# Mutating an antibody Fv against Stage 0 sporulation protein A

The surface this Fv covers on Stage 0 sporulation protein A is mostly helical, with leucines and aromatic rings lying among charged side chains. All structures and binding outcomes here are computational estimates, and none has been measured.

Target sequence: MKNMIFDTSAEMTDIYDLLLRLGVTANYIGFFHTAFAVHLAIQEPERLLLVTKCLYPEVAGQYQTNWSCVERNIRMIAEIAWNRSRPFLEELARRPLMDRPKASEFLAILAAYLLPRQYGDT

Starting Fv: VH: EVQLVQSGAEVKKPGSSVKVSCKASGYTLSDYYLSWVRQAPGQGLEWMGEIYQSIDFTYYAQKFQGRVTITADESTSTAYMELSSLRSEDTAVYYCARISFYSGALEYWGQGTLVTVSS VL: NFMLTQPHSVSESPGKTVTISCTRSSGRIRRRFLQWYQQRPGSAPTTVIYRGSNRPSGVPDRFSGSIDSSSNSASLTISGLKTEDEADYYCQSQERILSPPVFGGGTKLTVL

Backbone model:
């Protein structure tokens, strides 16, 4: 089992900073699941089209758990960000959010913000 | 419409304190990061610190640590910057500005408050 | 920590093109956190470029921004200069999302 240790790479540090600015703290296991999922989505954005088949199992393998636990943990992180920083989350999404985003939508919003070309920005 | 309206110009003596207000309208003050930036006469922009009340966050530039206090009162939609132990080199225009989280840019600025520190 | 170095002043005639540079002293310049502000005398700054090359609504397309990784610098280019463009221009960046912003020293643009 991997320990919940911060990855010091510049890319992972940006992901951690983004979550912290949204009011999500590292005392949640989902913080690390979310950060790694965003990292994978930045590397290959098509993973966001296949979350249960590819993305969540890949995260689950990294943290020696199962994909449904990964999804649940990311959903909890999305809820925390929504409750604490909804206007910032809408700003990152560049649209109003009528409801709390699903786990996959939350990941897509964060990944798009961190991509050089900015997901959804033309 | 988003607006930031600051308190009027002040003249202060060295060693005293100043408290500049910044009243927000058109949005909920606690929902957004707000920065304070100053500009001495004929000089550039200098970041002082920021506040985000939704998560009880404040952060100060190291240069001002111990002299600056940034607060906000959500009931009056007003933020405050207090600078203590004033010196002549603190003479500047002080701005509040709302941060765009998306870009990191300071996108809405107050009109500025001139603080003059003189003997 | 790093500094952003700008020329102190530039000048050019109406209708011409000017480029203002912004060079980062250490570490790699980051497009995500690169902004340009225009400040007219007696006024607060306004954003003319964000995230390296994007224009806010209302900023004319004659304002453009670019990044040159090889010289570790950003540029603000203003074409078709108008007298109303006479102002101070500041670049701004930061290292990380949670880092303090860093401003360049500013460039006075004179339109003769």
């Amino acid at each position: 089992m991997k320990n919940m240790i911060f990855d010091t790479s510049a890319e992972m540090t940006d992901i951690y900073d983004l979550l912290l600015r949204l009011g999500v703290t590292a005392n949640y296991i989902g913080f690390f699941h979310t950060a790694f999922a965003v990292h994978l989505a930045i590397q290959e954005p098509e993973r966001l089209l296949l979350v249960t088949k590819c993305l969540y199992p890949e995260v689950a393998g990294q943290y020696q758990t199962n994909w449904s636990c990964v999804e649940r943990n990311i959903r909890m992180i999305a809820e925390i960000a929504w409750n604490r920083s909804r206007p910032f989350l809408e700003e990152l999404a560049r649209r109003p959010l009528m409801d709390r985003p699903k786990a996959s939508e939350f990941l897509a919003i964060l990944a798009a913000y961190l991509l050089p070309r900015q997901y959804g920005d033309t | 419409e988003v607006q930031l309206v600051q308190s009027g110009a002040e003249v202060k003596k060295p060693g005293s304190s100043v408290k500049v207000s910044c009243k927000a309208s058109g949005y909920t003050l606690s929902d957004y990061y707000l920065s304070w930036v100053r500009q001495a006469p004929g000089q550039g922009l200098e970041w002082m610190g920021e506040i985000y009340q939704s998560i009880d966050f404040t952060y100060y530039a190291q240069k001002f640590q111990g002299r600056v206090t940034i607060t906000a009162d959500e009931s009056t939609s007003t933020a405050y910057m207090e600078l203590s132990s004033l010196r002549s080199e603190d003479t500047a225009v002080y701005y509040c500005a709302r941060i765009s989280f998306y870009s990191g840019a300071l996108e809405y600025w107050g009109q500025g408050t001139l603080v003059t520190v003189s003997s | 920590n790093f500094m952003l170095t700008q020329p102190h002043s530039v000048s050019e005639s109406p209708g011409k093109t000017v480029t203002i540079s912004c060079t980062r002293s250490s570490g790699r310049i980051r497009r995500r956190f690169l902004q340009w502000y225009q400040q007219r005398p007696g006024s607060a700054p306004t954003t003319v470029i964000y995230r390296g090359s994007n224009r806010p609504s209302g900023v004319p397309d004659r304002f453009s921004g670019s990044i040159d990784s090889s010289s570790n610098s950003a540029s603000l280019t203003i074409s078709g200069l108008k007298t109303e463009d006479e102002a101070d221009y500041y670049c701004q960046s930061q290292e990380r999302i949670l880092s303090p912003p860093v401003f360049g020293g500013g460039t006075k643009l004179t339109v003769l």

Binder residues are labelled HC (heavy chain) or LC (light chain), and unlabelled residues are the target's. Numbering runs sequentially along each chain, without an antibody scheme. Each step mutates the working design, meaning the best variant so far, and is compared with it.

## Step 1: HC F101G

HC Phe101, in CDR-H3, rests against Leu18, Arg21, Phe88 and Leu92, while its backbone hydrogen-bonds to Glu91. Glycine is superior by the score and enters the working design. The backbone bond survives, and HC Tyr32 now meets Glu91. The ring may have crowded the loop despite its many contacts.

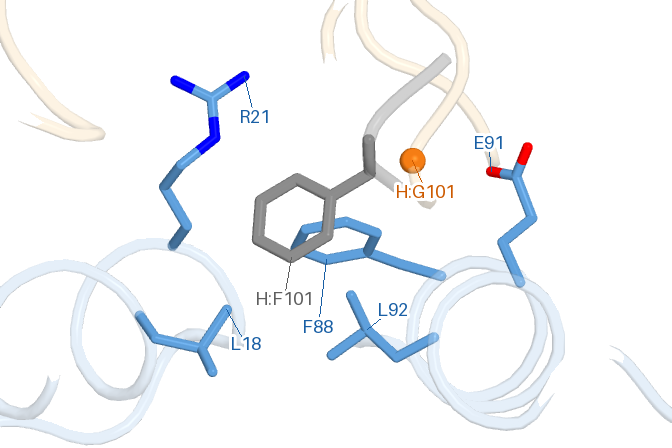
HC F101G beside Leu18, Arg21, Phe88, Glu91 and Leu92, with the old side chain gray, the new residue orange and target residues blue. The close-ups each come from a single predicted structure, whose polar contacts are dashed; the text counts only contacts that most of the models share.

## Step 2: HC S54Y

In CDR-H2, HC Ser54 hydrogen-bonds to the backbone of Arg84. By the score, tyrosine is inferior, so serine stays. The ring lies against Arg84 and Pro87, but the pose shifts. Despite new bonds elsewhere, Arg21 loses its salt bridge to HC Glu50 and its hydrogen bond to HC Tyr33. The site probably lacks room for a ring.

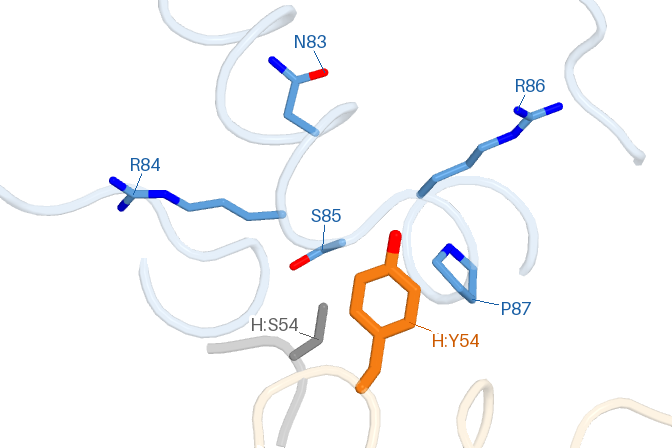
HC S54Y with the target stretch from Asn83 to Pro87.

## Step 3: LC R96T

LC Arg96, in CDR-L3, contacts Thr13 and forms a salt bridge with Asp17. Threonine scores about level, and arginine is retained. The shorter residue still touches Thr13 and hydrogen-bonds to Asp17, which may compensate for the missing charge pair.

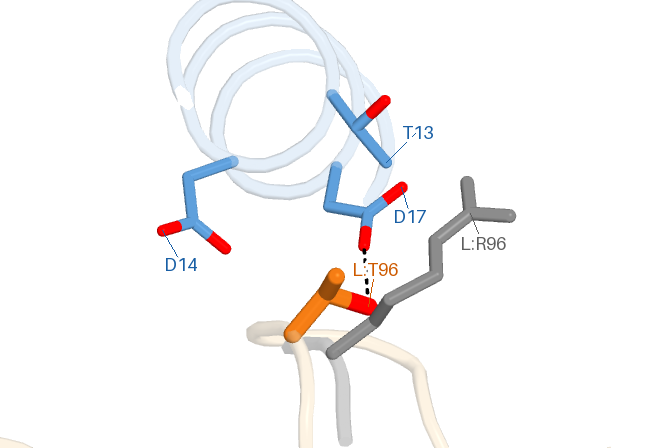
LC R96T next to Thr13, Asp14 and Asp17.

## Step 4: LC Y50D

The framework residue LC Tyr50 only grazes Arg94. Aspartate proves superior by the score and is carried forward. It makes no lasting target contact, although HC Tyr52 now meets Ser85 and HC Tyr102 meets Leu92. LC Arg51 now sits near the similarly charged Arg94, so the acid might help by tempering that repulsion.

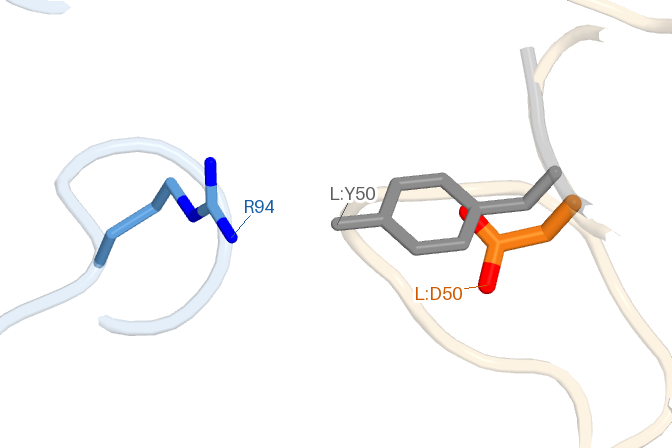
LC Y50D shown with Arg94.

## Step 5: HC S54Y

With LC Asp50 in place, HC Ser54 still bonds to the Arg84 backbone. Tyrosine here is far inferior by the score and is dropped. It again contacts Arg84 and Pro87, while HC Tyr33 loses Phe88 and the Arg21 backbone, bonding to that arginine's side chain instead. Both backgrounds suggest that bulk here disturbs neighbouring contacts.

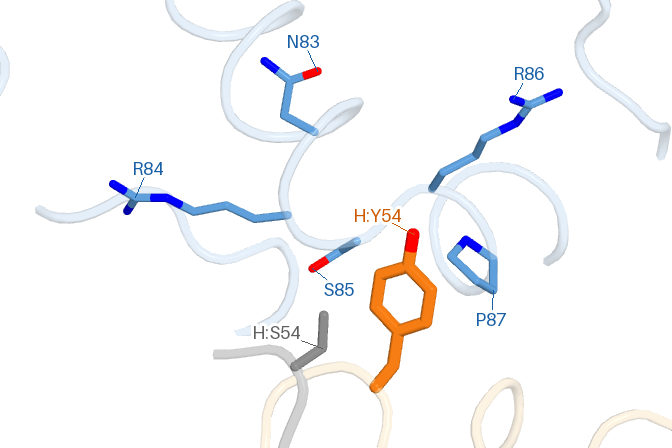
HC S54Y alongside Arg84, Ser85 and Pro87.

## Step 6: HC G104L

HC Gly104, in CDR-H3, has no consistent contact with the target. The leucine variant is superior by the score and becomes the working design. Leucine just brushes Arg21, and LC Arg96 gains packing against Asp17. These small changes hardly explain the result, though leucine may make the loop less flexible.

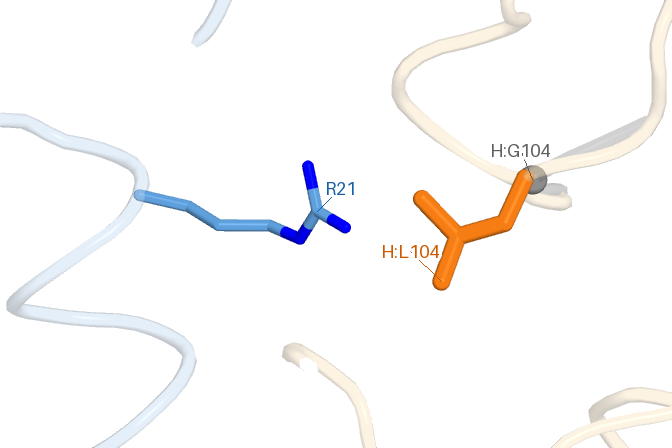
HC G104L shown with Arg21.

## Step 7: LC R96K

LC Arg96 lies against Thr13 and Asp17, pairing with the latter's charge. Lysine comes out inferior by the score and is not kept. Only its Thr13 contact remains, and HC Ile55 and LC Ile97 each lose a backbone bond. Given the threonine result, reaching Asp17 seems to matter more than carrying a positive charge.

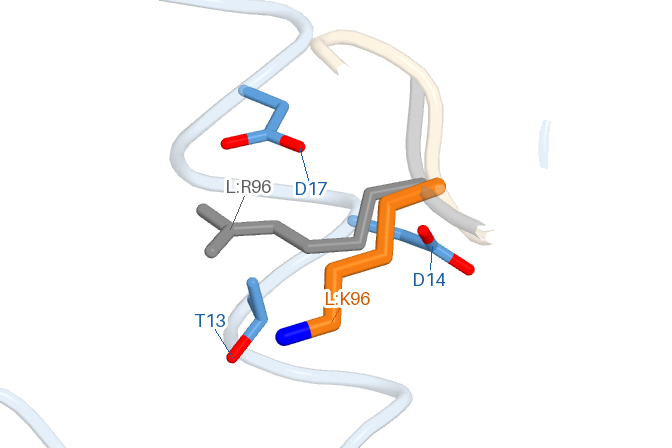
LC R96K with Thr13, Asp14 and Asp17.

## Step 8: HC S100A

HC Ser100, in CDR-H3, makes glancing contact with Glu91. Alanine leaves the score essentially unchanged, so the working design stands. It touches Glu91 just as lightly, suggesting that the hydroxyl contributes little.

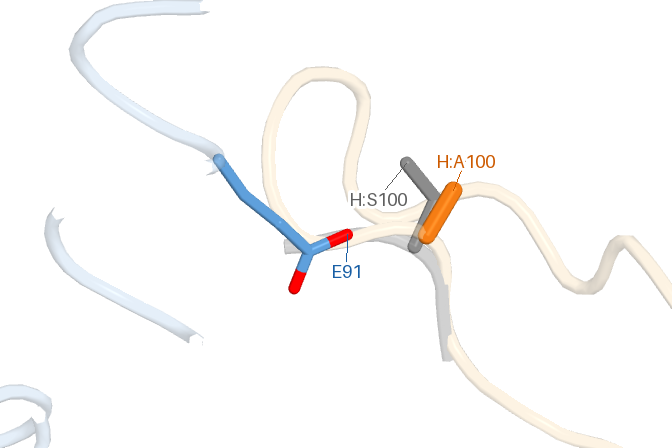
HC S100A beside Glu91.

## Step 9: LC I97N

LC Ile97, in CDR-L3, nestles among Asp14, Asp17, Leu18 and Arg21, with backbone hydrogen bonds to Asp14 and Arg21. Asparagine is far inferior by the score and is discarded. The variant cannot be placed reliably on the target, so its contacts are unknown. A polar amide is plausibly a poor partner for Leu18.

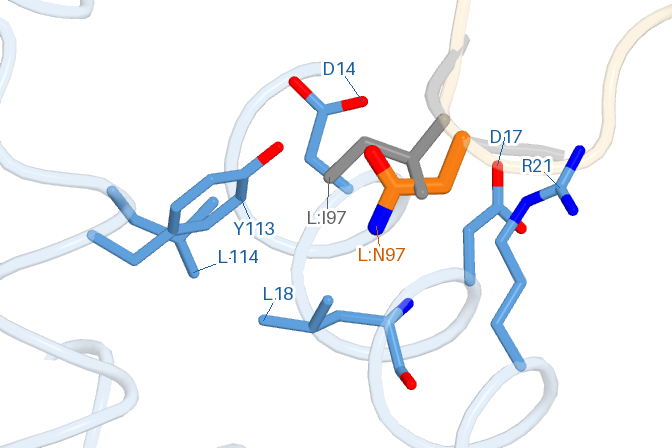
LC I97N overlaid on the earlier design's pose, with Asp14, Asp17, Leu18 and Arg21.

## Step 10: HC I55E

HC Ile55, in CDR-H2, covers Gly23 and Arg84, and its backbone bonds to Arg84. The score rates glutamate far inferior, so isoleucine remains. Glutamate only skims those two residues, and Arg21 loses its bonds to HC Tyr33 and HC Glu50. Even beside an arginine, this spot appears to favor nonpolar packing over an acid.

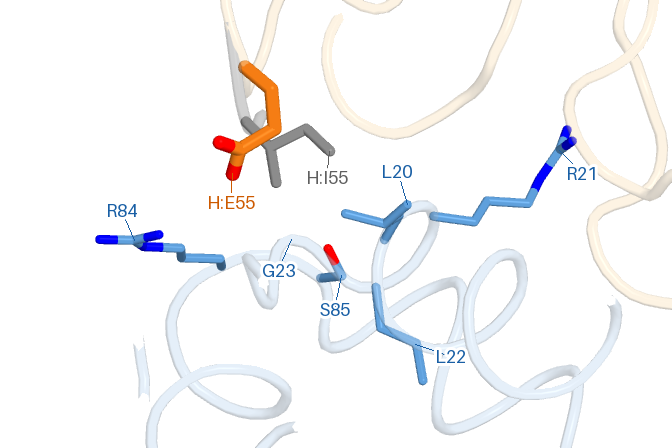
HC I55E near Arg21, Gly23, Arg84 and Ser85.

## Step 11: HC Y52N

HC Tyr52, also in CDR-H2, leans on Ser85. Asparagine is inferior by the score and is set aside. It finds no stable contact, HC Tyr33 loses Phe88, and LC Ile97 loses its backbone bond to Arg21. The ring probably supplies reach and supports its neighbours.

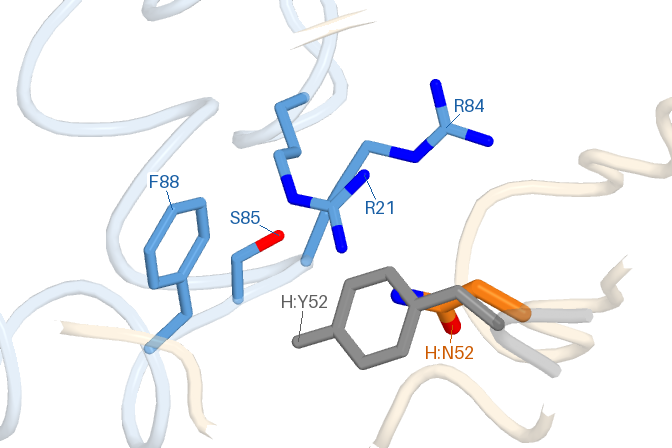
HC Y52N with Arg21, Arg84, Ser85 and Phe88.

## Step 12: HC I55V

This mutation removes one carbon from HC Ile55, which spans Gly23 and Arg84. By the score, valine is inferior, and isoleucine stays. Valine still packs against Arg84 but gives up Gly23 and the backbone bond. Taken with the glutamate result, this suggests that both length and hydrophobicity count.

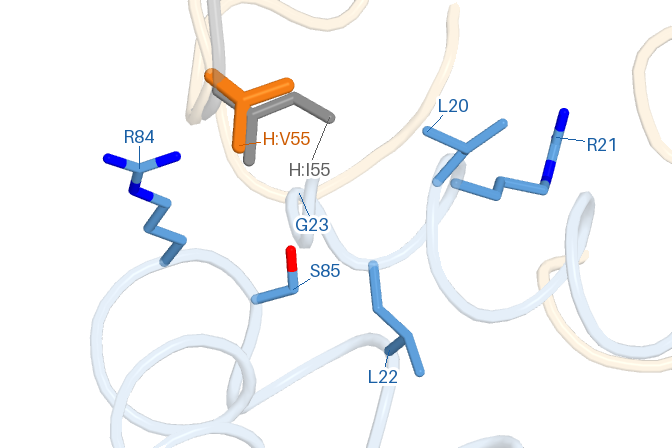
HC I55V beside Leu22, Gly23, Arg84 and Ser85.

## Step 13: HC G101L

HC Gly101 engages the target only through its backbone bond to Glu91. Leucine turns out inferior by the score, leaving glycine in place. It contacts Phe88 and Glu91, but the backbone bond disappears. Since phenylalanine also trails glycine, the loop likely benefits from minimal bulk or from glycine's backbone freedom.

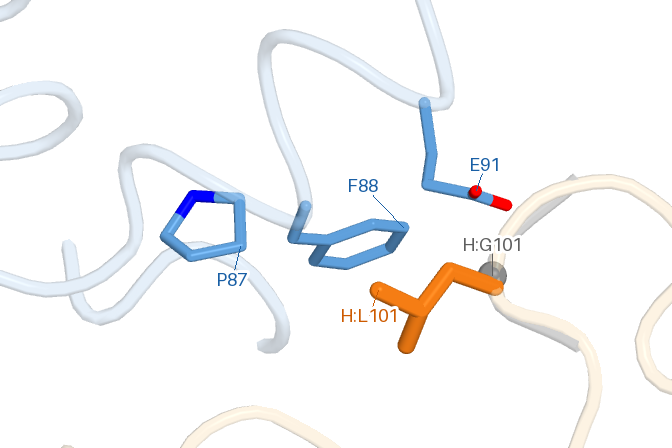
HC G101L with Pro87, Phe88 and Glu91.

## Step 14: LC R32L

LC Arg32, in CDR-L1, hydrogen-bonds to the backbones of Tyr113 and Leu114 and lies along Leu114. The leucine variant is inferior by the score and goes no further. It makes only faint contact with Tyr113, Leu114 and Gln118. The likely cost is losing arginine's long reach and its hydrogen-bond donors, which suit carbonyls at a helix end.

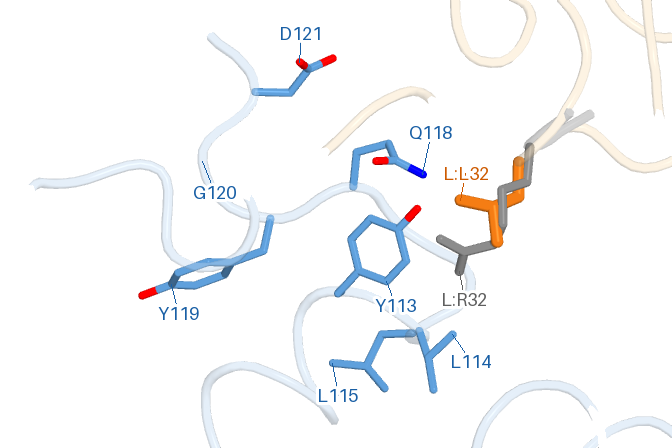
LC R32L near Tyr113, Leu114, Leu115 and Gln118.

## Step 15: LC I97L

This mutation moves a methyl branch on LC Ile97, amid Asp14, Asp17, Leu18 and Arg21. The two isomers are comparable by the score, and isoleucine is kept. Leucine holds the first three partners but loses Arg21 and the backbone bonds, and the HC Glu50 salt bridge also goes. Preserving the nonpolar packing apparently suffices.

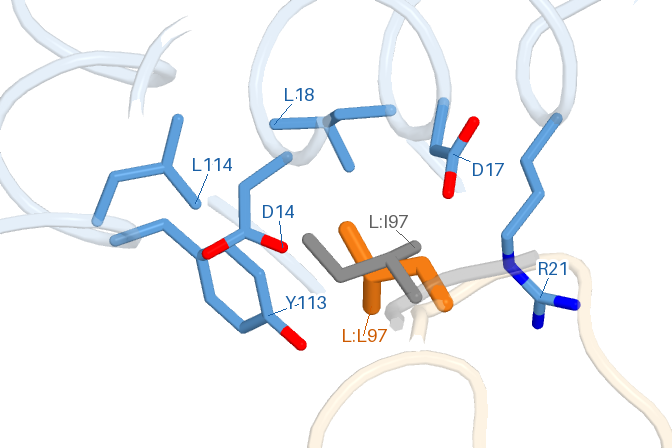
LC I97L among Asp14, Asp17, Leu18 and Arg21.

## Step 16: LC I97Q

Glutamine replaces LC Ile97 where it meets the helix face from Asp14 to Arg21. It is far inferior by the score and is rejected. The Fv adopts a different pose, with LC Gln97 contacting the target's Arg95, Leu97, Met98 and Asp99. As with asparagine, a polar side chain seems unable to anchor the original site.

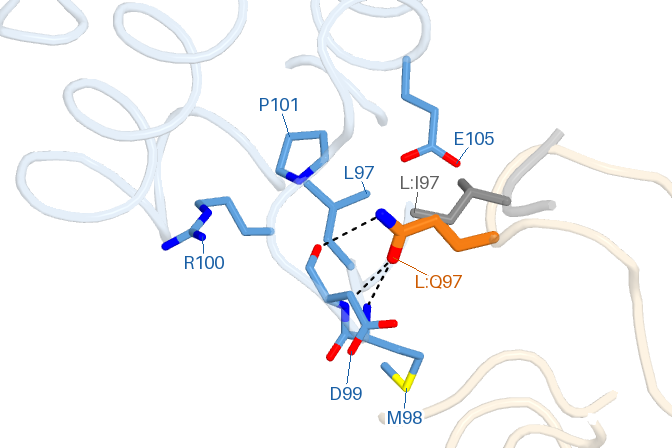
LC I97Q with the old binder overlaid on the new pose, beside the target's Leu97, Met98 and Asp99.

## The design with HC F101G, HC G104L and LC Y50D

The best design overall comes from step 6 and carries these three mutations. It is far superior to the start by the score, and its interface is predicted with confidence.

Final Fv: VH: EVQLVQSGAEVKKPGSSVKVSCKASGYTLSDYYLSWVRQAPGQGLEWMGEIYQSIDFTYYAQKFQGRVTITADESTSTAYMELSSLRSEDTAVYYCARISGYSLALEYWGQGTLVTVSS VL: NFMLTQPHSVSESPGKTVTISCTRSSGRIRRRFLQWYQQRPGSAPTTVIDRGSNRPSGVPDRFSGSIDSSSNSASLTISGLKTEDEADYYCQSQERILSPPVFGGGTKLTVL

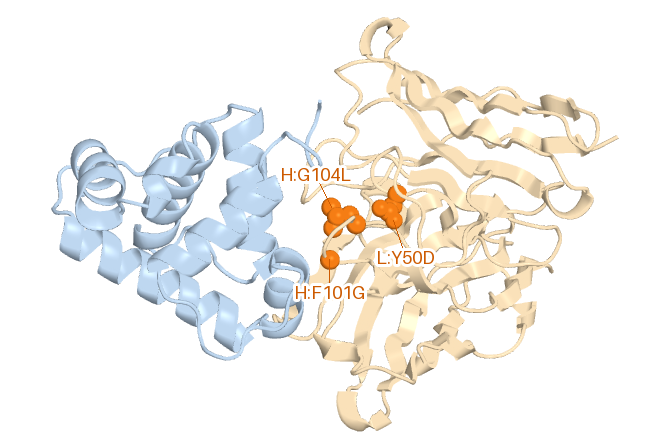
The whole final complex, with the target pale blue, the binder pale orange and side chains that differ from the start as orange spheres.

## What this target wants from a binder

The predictions favor isoleucine or leucine at LC 97, against Leu18, and isoleucine at HC 55, across Gly23 and Arg84. Around these, they favor a tyrosine ring at HC 52, a small serine at HC 54, arginine at LC 32 for backbone hydrogen bonds, and an LC 96 side chain that engages Asp17. HC Tyr33, HC Glu50, HC Tyr102, LC Arg30 and LC Leu98 also contribute to the modelled interface, but no step varies them.

Glycine is preferred at HC 101, while leucine at HC 104 and aspartate at LC 50 help with little direct contact. The predictions argue against bulk at HC 54 or HC 101, amides at LC 97, lysine at LC 96, and an acidic or shorter side chain at HC 55.